Interviewer: The target is a DUF4351 domain-containing protein from Gammaproteobacteria, with this sequence: MQEGIQQGIQEGIQQGIQEGIQQGIQEGIQQGIQEGIQQGETQVLRRLLARRFGPLPEWVEARLQAADTAALEEWAERVLEAATLDGVFQEKP

The starting minibinder is: MSSDDDDDDDGLSEEAQLIGYRRFFRIIVTRARRMMRRRGESDDDDDEDLRVVTDILEELRDMFGPDPELARIFEQISRKIFGSS

The predicted pose of the binder on its target:
Amino acid sequence: MQEGIQQGIQEGIQQGIQEGIQQGIQEGIQQGIQEGIQQGETQVLRRLLARRFGPLPEWVEARLQAADTAALEEWAERVLEAATLDGVFQEKP
Amino acid sequence: MSSDDDDDDDGLSEEAQLIGYRRFFRIIVTRARRMMRRRGESDDDDDEDLRVVTDILEELRDMFGPDPELARIFEQISRKIFGSS
Repeated sequence: MQEGIQQGIQEGIQQGIQEGIQQGIQEGIQQGIQEGIQQGETQVLRRLLARRFGPLPEWVEARLQAADTAALEEWAERVLEAATLDGVFQEKP
Repeated sequence: MSSDDDDDDDGLSEEAQLIGYRRFFRIIVTRARRMMRRRGESDDDDDEDLRVVTDILEELRDMFGPDPELARIFEQISRKIFGSS
């Protein structure tokens, strides 16, 4: 009877520690995945912009470094049809 | 002693980058297919759209061609853009 209670308390503490570690690992993995996805999209978009429009000015590099995946994907839709570099990054009014 | 603890993060980062490449490719393929369909309906300046799409696909192939998995996916995507009747 008492041994079962002490085992239950020890298992509860170990579960709490393991849940805390697992939550921290999961959050770190999710952040790393998002950063990796963003890095992949940035690499491709940068190559396509440079291929179409030549060496990229500093303002483009700053935009690429600050962009999230939603912005990168929006610009991806424009890179094929835009006539100019500004046309890729300009939002429609 | 064991180096098993150290290097697993590189594999996860590469996996995430591949996801990013595929998401970006999907957008590019979807847009390129739309451009090629308009080219088939209009007989005007279709050569410019084809040139832009071909140039972009060649750049992507050059970027990822050494990776055989990406090269396979890229060939299938290119076939969907140009080879489908």

Designer: Every structure and binding outcome here is a computed prediction, not a measurement.

Interviewer: What happens in the first trial, with the binder replacements Q17->H/L60->A/M63->T?

Designer: The design is predicted to bind far worse. In the parent sequence, Q17 on helix 1 hydrogen-bonds to target Q39, while L60 and M63 on helix 2 cover target Q43, V44, R47 and L48. The variant cannot be placed reliably, so its contacts are unknown. Shortening two nonpolar side chains may uncover that partly hydrophobic surface.

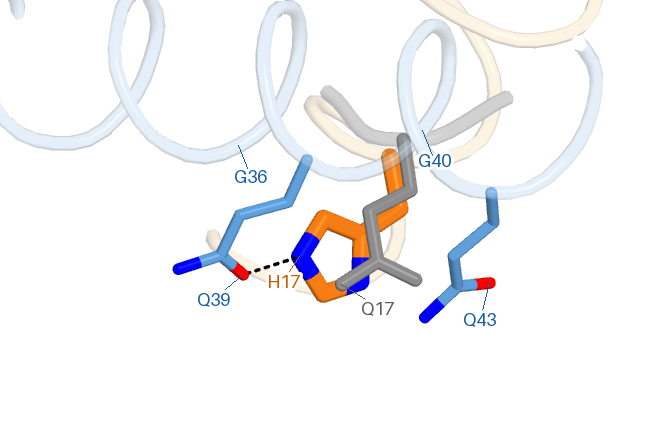
Binder Q17->H, old side chain in gray and new in orange, with target G36, Q39, G40 and Q43 in blue. Each close-up shows one of several predicted models, with close polar atoms joined by dashes; the description keeps to bonds found in a majority of the models.

Interviewer: What about F24->K/R38->W/M63->Q?

Designer: The modelled interface deteriorates sharply, again with no trustworthy placement. Binder F24 on helix 1 normally sits among target V44, L45, L48 and A76, where burying a lysine would probably be costly. Binder R38 also gives up the charge that pairs with target E81, and position 63 turns polar, so the blame may be shared.

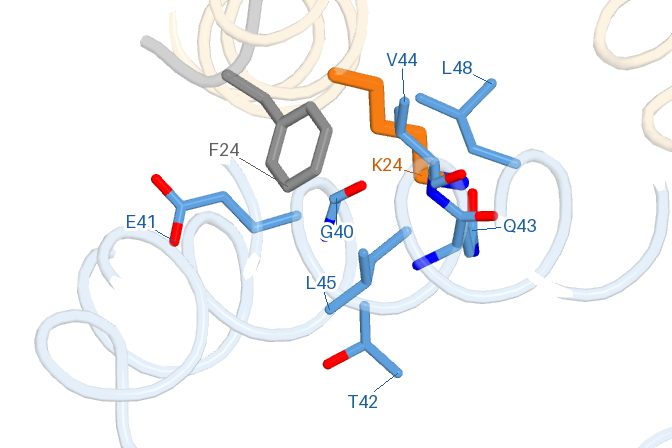
Binder F24->K, overlaid on the earlier pose, near target E41, V44, L45 and L48.

Interviewer: And A16->I/I27->L/D55->E?

Designer: That combination is predicted to be harmful. On helix 1, binder I16 newly reaches target I37, but L27 loses target A76 and E77, keeping only E73. On helix 2, the longer E55 drops the salt bridge to target R51. These contacts do not establish which change matters.

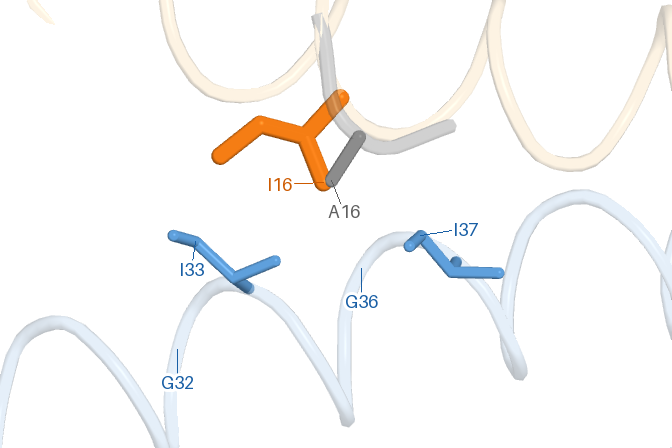
Binder A16->I beside target I33, G36 and I37.

Interviewer: How does A16->I/Q17->I/V52->I fare?

Designer: It is predicted to bind about as well, and the parent sequence stays. Binder I17 trades the hydrogen bond to target Q39 for simple packing. I16 still meets target I33 and G36, and I52 on helix 2 still meets target R52 and L80.

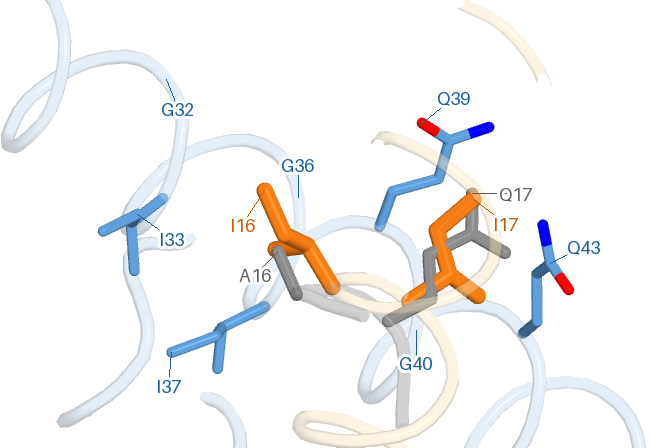
Binder Q17->I and A16->I with target I33, G36, Q39 and G40.

Interviewer: What does F24->L/R31->K do?

Designer: The modelled interface improves, and this becomes the parent sequence. Binder L24 keeps a hydrophobic side chain against target V44, L45 and A76, losing L48 and gaining E73. Further along helix 1, K31 exchanges arginine's hydrogen bond to the backbone of target E77 for a salt bridge with target E81. Either the leaner fit or the new charge pair could be responsible.

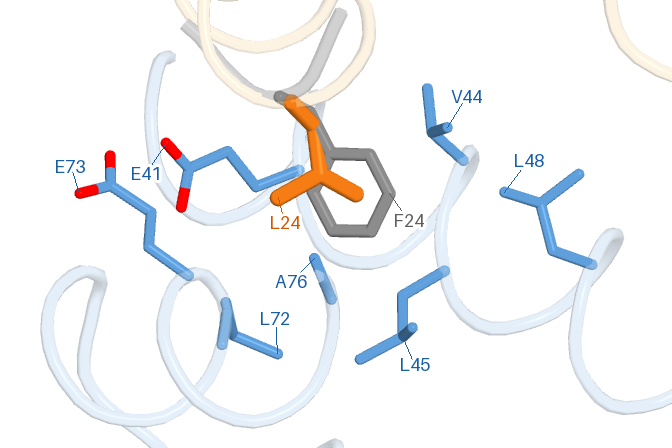
Binder F24->L among target V44, L45, L48, E73 and A76.

Interviewer: What follows from Y21->K/V52->I?

Designer: This pair is predicted to bind better, and both replacements carry forward. Binder K21 on helix 1 does the tyrosine's job, lying along target G40 and V44 and hydrogen-bonding to Q43. Lysine can do both because it has a nonpolar stem and a polar tip. I52 also keeps its partners, so the contacts leave the gain unexplained.

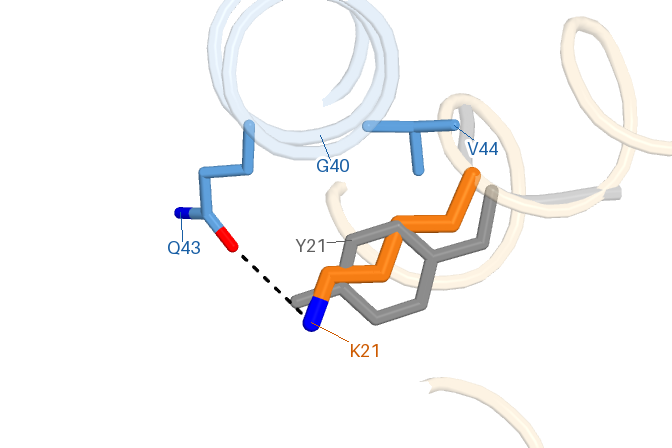
Binder Y21->K next to target G40, Q43 and V44.

Interviewer: How about A32->F/I56->W?

Designer: It is predicted to bind worse. Binder F32 on helix 1 closes on target L80. W56 on helix 2 adds target R51 and V79, plus a hydrogen bond to the backbone of target L48. However, binder K31 loses target L80. The big rings may crowd this region despite the added contacts.

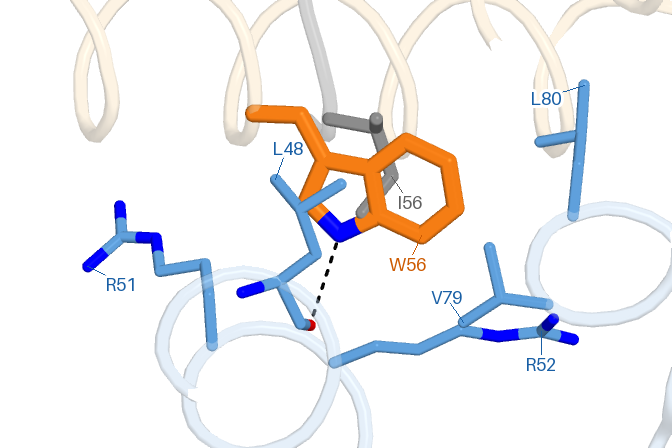
Binder I56->W with target L48, R51, R52, V79 and L80.

Interviewer: And D5->S/I56->V/M63->I?

Designer: Together they are predicted to be helpful, and all three enter the parent sequence. Binder V56 still reaches target L48, R52 and L80, while I63 keeps target V44 and R47 but releases L48. Position 5 lies in a loop with no lasting target contact. Elsewhere, binder R23 gains a salt bridge to target E73. Compact nonpolar side chains may seat helix 2 better, though no replacement is tested alone.

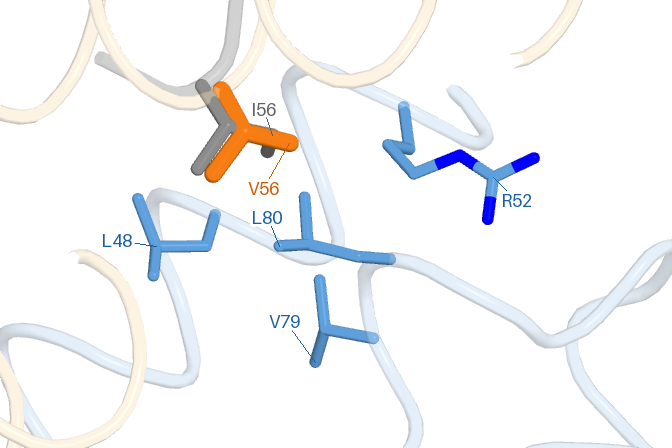
Binder I56->V facing target L48, R52, V79 and L80.

Interviewer: What does A16->I/Q17->I do in this background?

Designer: The pair is predicted to be harmless, but is not kept. Both positions retain their target neighbors. The hydrogen bond to target Q39 disappears, and binder R23 picks up a salt bridge with target E41. That hydrogen bond again looks dispensable.

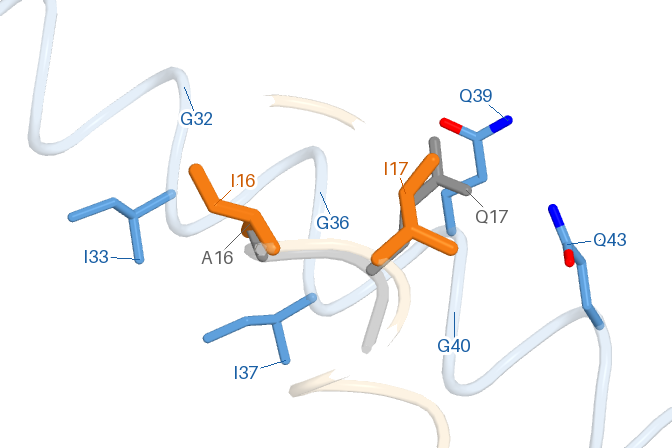
Binder Q17->I and A16->I near target I33, G36 and Q39.

Interviewer: What comes of G20->L/L24->I?

Designer: The modelled interface deteriorates. Binder G20 on helix 1 only grazes the target, whereas L20 presses against target G40 and E41. I24 loses target L45, and binder A16 and Q17 shed contacts too. Added bulk at 20 may lift the helix, or isoleucine's branching near the backbone may fit poorly at 24.

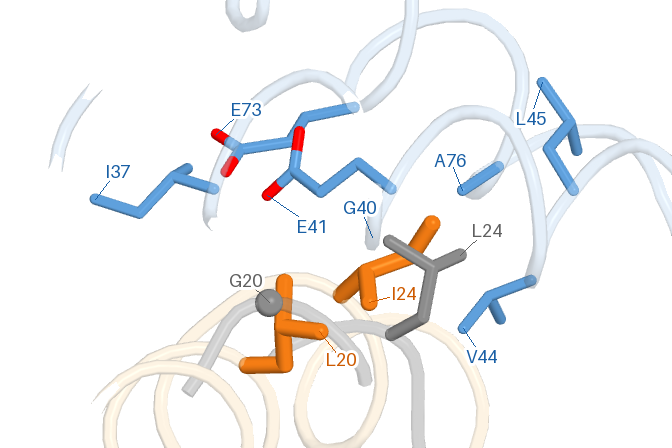
Binder L24->I and G20->L with target G40, E41, V44, L45 and A76.

Interviewer: And I27->L/D55->T?

Designer: Predicted binding is essentially unchanged, so the parent sequence stands. Binder L27 again keeps only target E73, and T55 touches target R51 without a salt bridge. Gains elsewhere, including binder L12 against target I33, may compensate. Similar losses therefore need not explain the third trial.

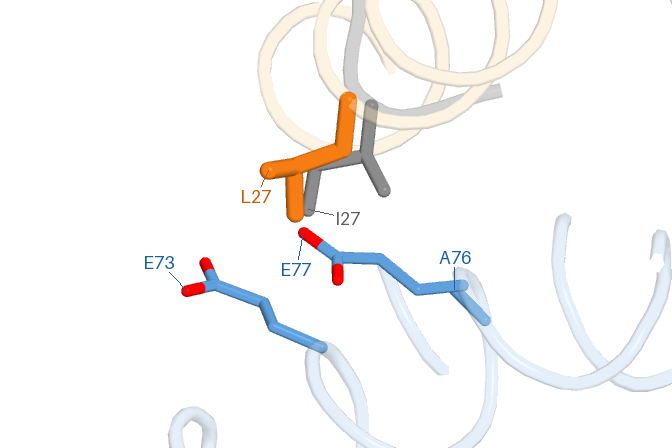
Binder I27->L beside target E73, A76 and E77.

Interviewer: How does A16->I/E58->A/P66->E turn out?

Designer: It is predicted to be harmful. Binder I16 adds target I37, and loop position 66 makes no stable contact either way. On helix 2, A58 cannot form glutamate's salt bridge with target R51. Since I16 is tolerated in other combinations, that loss is a plausible cause, although removing the loop proline could also matter.

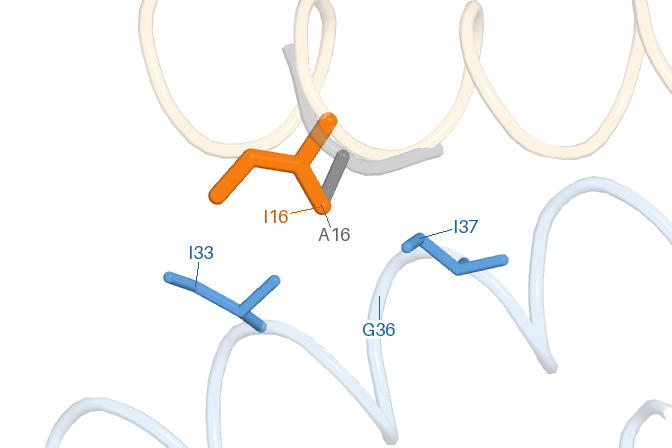
Binder A16->I alongside target I33, G36 and I37.

Interviewer: What about V56->L/E59->Q/I63->Y?

Designer: This variant is predicted to bind much worse. Binder E59 on helix 2 forms salt bridges with target R47 and R51. Neutral Q59 loses both, though it hydrogen-bonds to R47, and binder E58 loses its bridge as well. L56 spreads to target R51 and V79, and Y63 hydrogen-bonds to target Q43. The lost charge pairing, perhaps with crowding, seems to outweigh those additions.

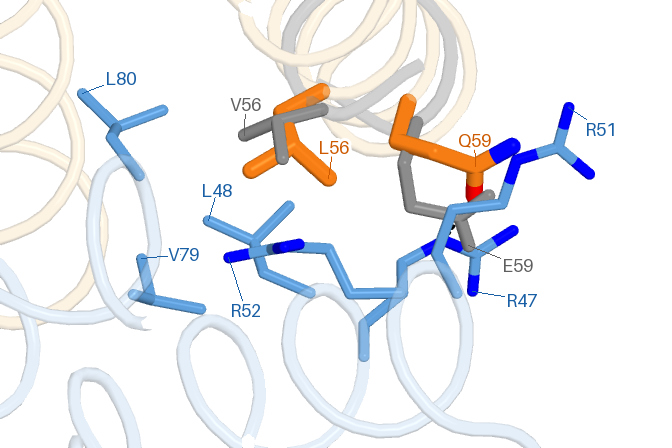
Binder V56->L and E59->Q with target R47, L48, R51, R52 and V79.

Interviewer: What is the result of L12->M/I28->T?

Designer: The modelled interface holds about level, and neither helix 1 replacement is adopted. Binder L12 only brushes target I33, and M12 finds no regular partner. The smaller, more polar T28 keeps target L48 but loses A76, apparently at little cost.

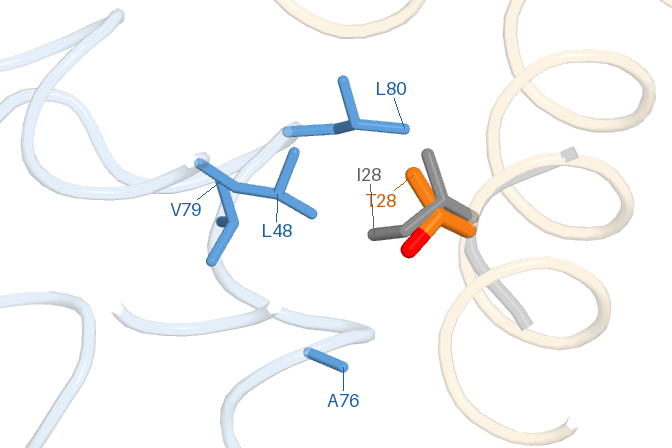
Binder I28->T near target L48, A76, V79 and L80.

Interviewer: And Q17->I/K21->A/E58->D?

Designer: The set is predicted to be very harmful. Binder A21 loses the hydrogen bond to target Q43 and scarcely reaches target G40 and V44. D58 keeps its charge but loses the bridge to target R51, presumably because it is shorter. I17 stays against target G36 and Q39 and is tolerated elsewhere, so suspicion falls on the two shortened side chains.

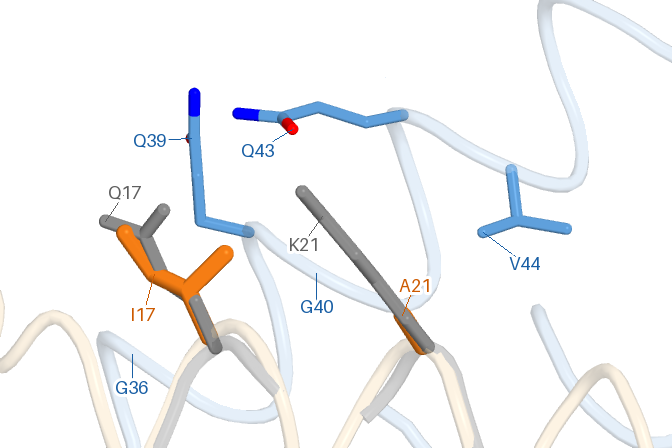
Binder Q17->I and K21->A with target G36, Q39, G40, Q43 and V44.

Interviewer: What happens with R23->Y/I27->W?

Designer: The design is predicted to bind worse. On helix 1, binder Y23 stays against target I37 but loses the salt bridge to target E73. W27 hydrogen-bonds to that glutamate and leaves target A76. Neutral rings may serve this acidic patch less well than a positive charge beside an aliphatic side chain.

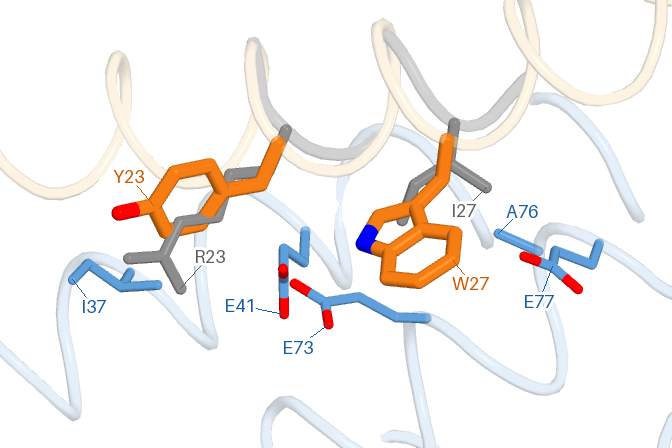
Binder I27->W and R23->Y beside target I37, E41, E73, A76 and E77.

Interviewer: How about K21->R/F64->Y?

Designer: The modelled interface deteriorates. Binder R21 reproduces lysine's contacts, including the hydrogen bond to target Q43, while Y64 on helix 2 largely withdraws from target V44. The added hydroxyl may suit that nonpolar spot poorly, but an effect of the arginine cannot be excluded.

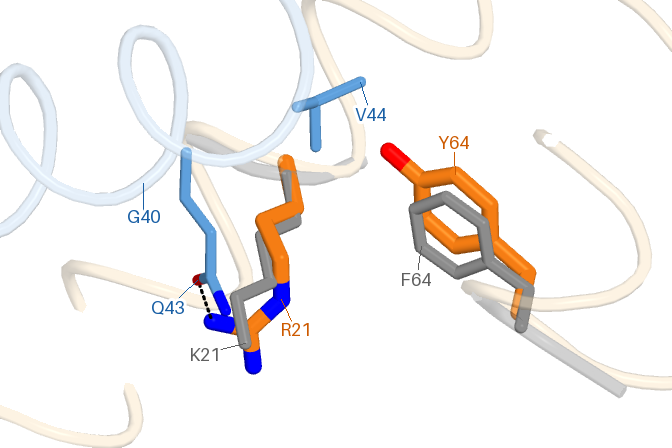
Binder K21->R and F64->Y with target G40, Q43 and V44.

Interviewer: Which design comes out best overall?

Designer: The one from the eighth trial, which carries D5->S/Y21->K/F24->L/R31->K/V52->I/I56->V/M63->I. It is predicted to bind far better than the start, with a confidently modelled interface.

Its sequence is: MSSDSDDDDDGLSEEAQLIGKRRLFRIIVTKARRMMRRRGESDDDDDEDLRIVTDVLEELRDIFGPDPELARIFEQISRKIFGSS

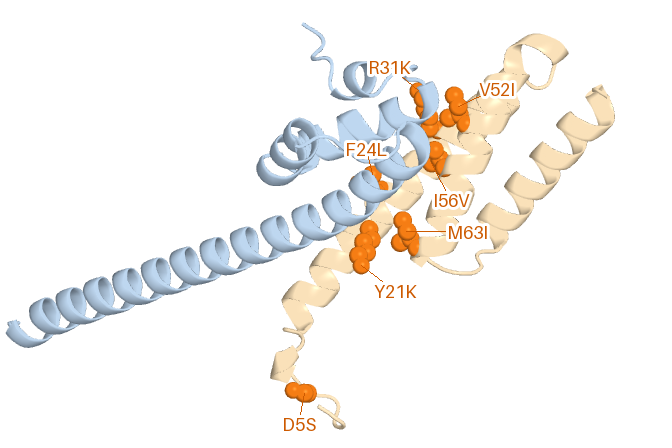
The final complex, with the target pale blue, the binder pale orange and side chains that differ from the start as orange spheres.

Interviewer: So what does this target want from a binder?

Designer: The predictions favor two helices laying moderately sized hydrophobic side chains over target V44, L45, L48, A76 and L80. Binder L24, I27, I28, I52, V56, L60, I63 and F64 supply them. Around that core, they favor complementary charges with enough reach: binder E58 and E59 facing target R51 and R47, and binder R23 and K31 facing target E73 and E81. Binder K21 adds a long stem and a hydrogen bond to target Q43.

Because the replacements come in groups, lessons about single positions are inferences. Binder positions 12, 16, 17, 27, 28 and 55 tolerate change in some combinations. The predictions argue against a charge at 24, extra bulk at 20, 32 or 56, shortening 21 or 58, and neutralizing 23, 58 or 59, even when the variant gains contacts elsewhere.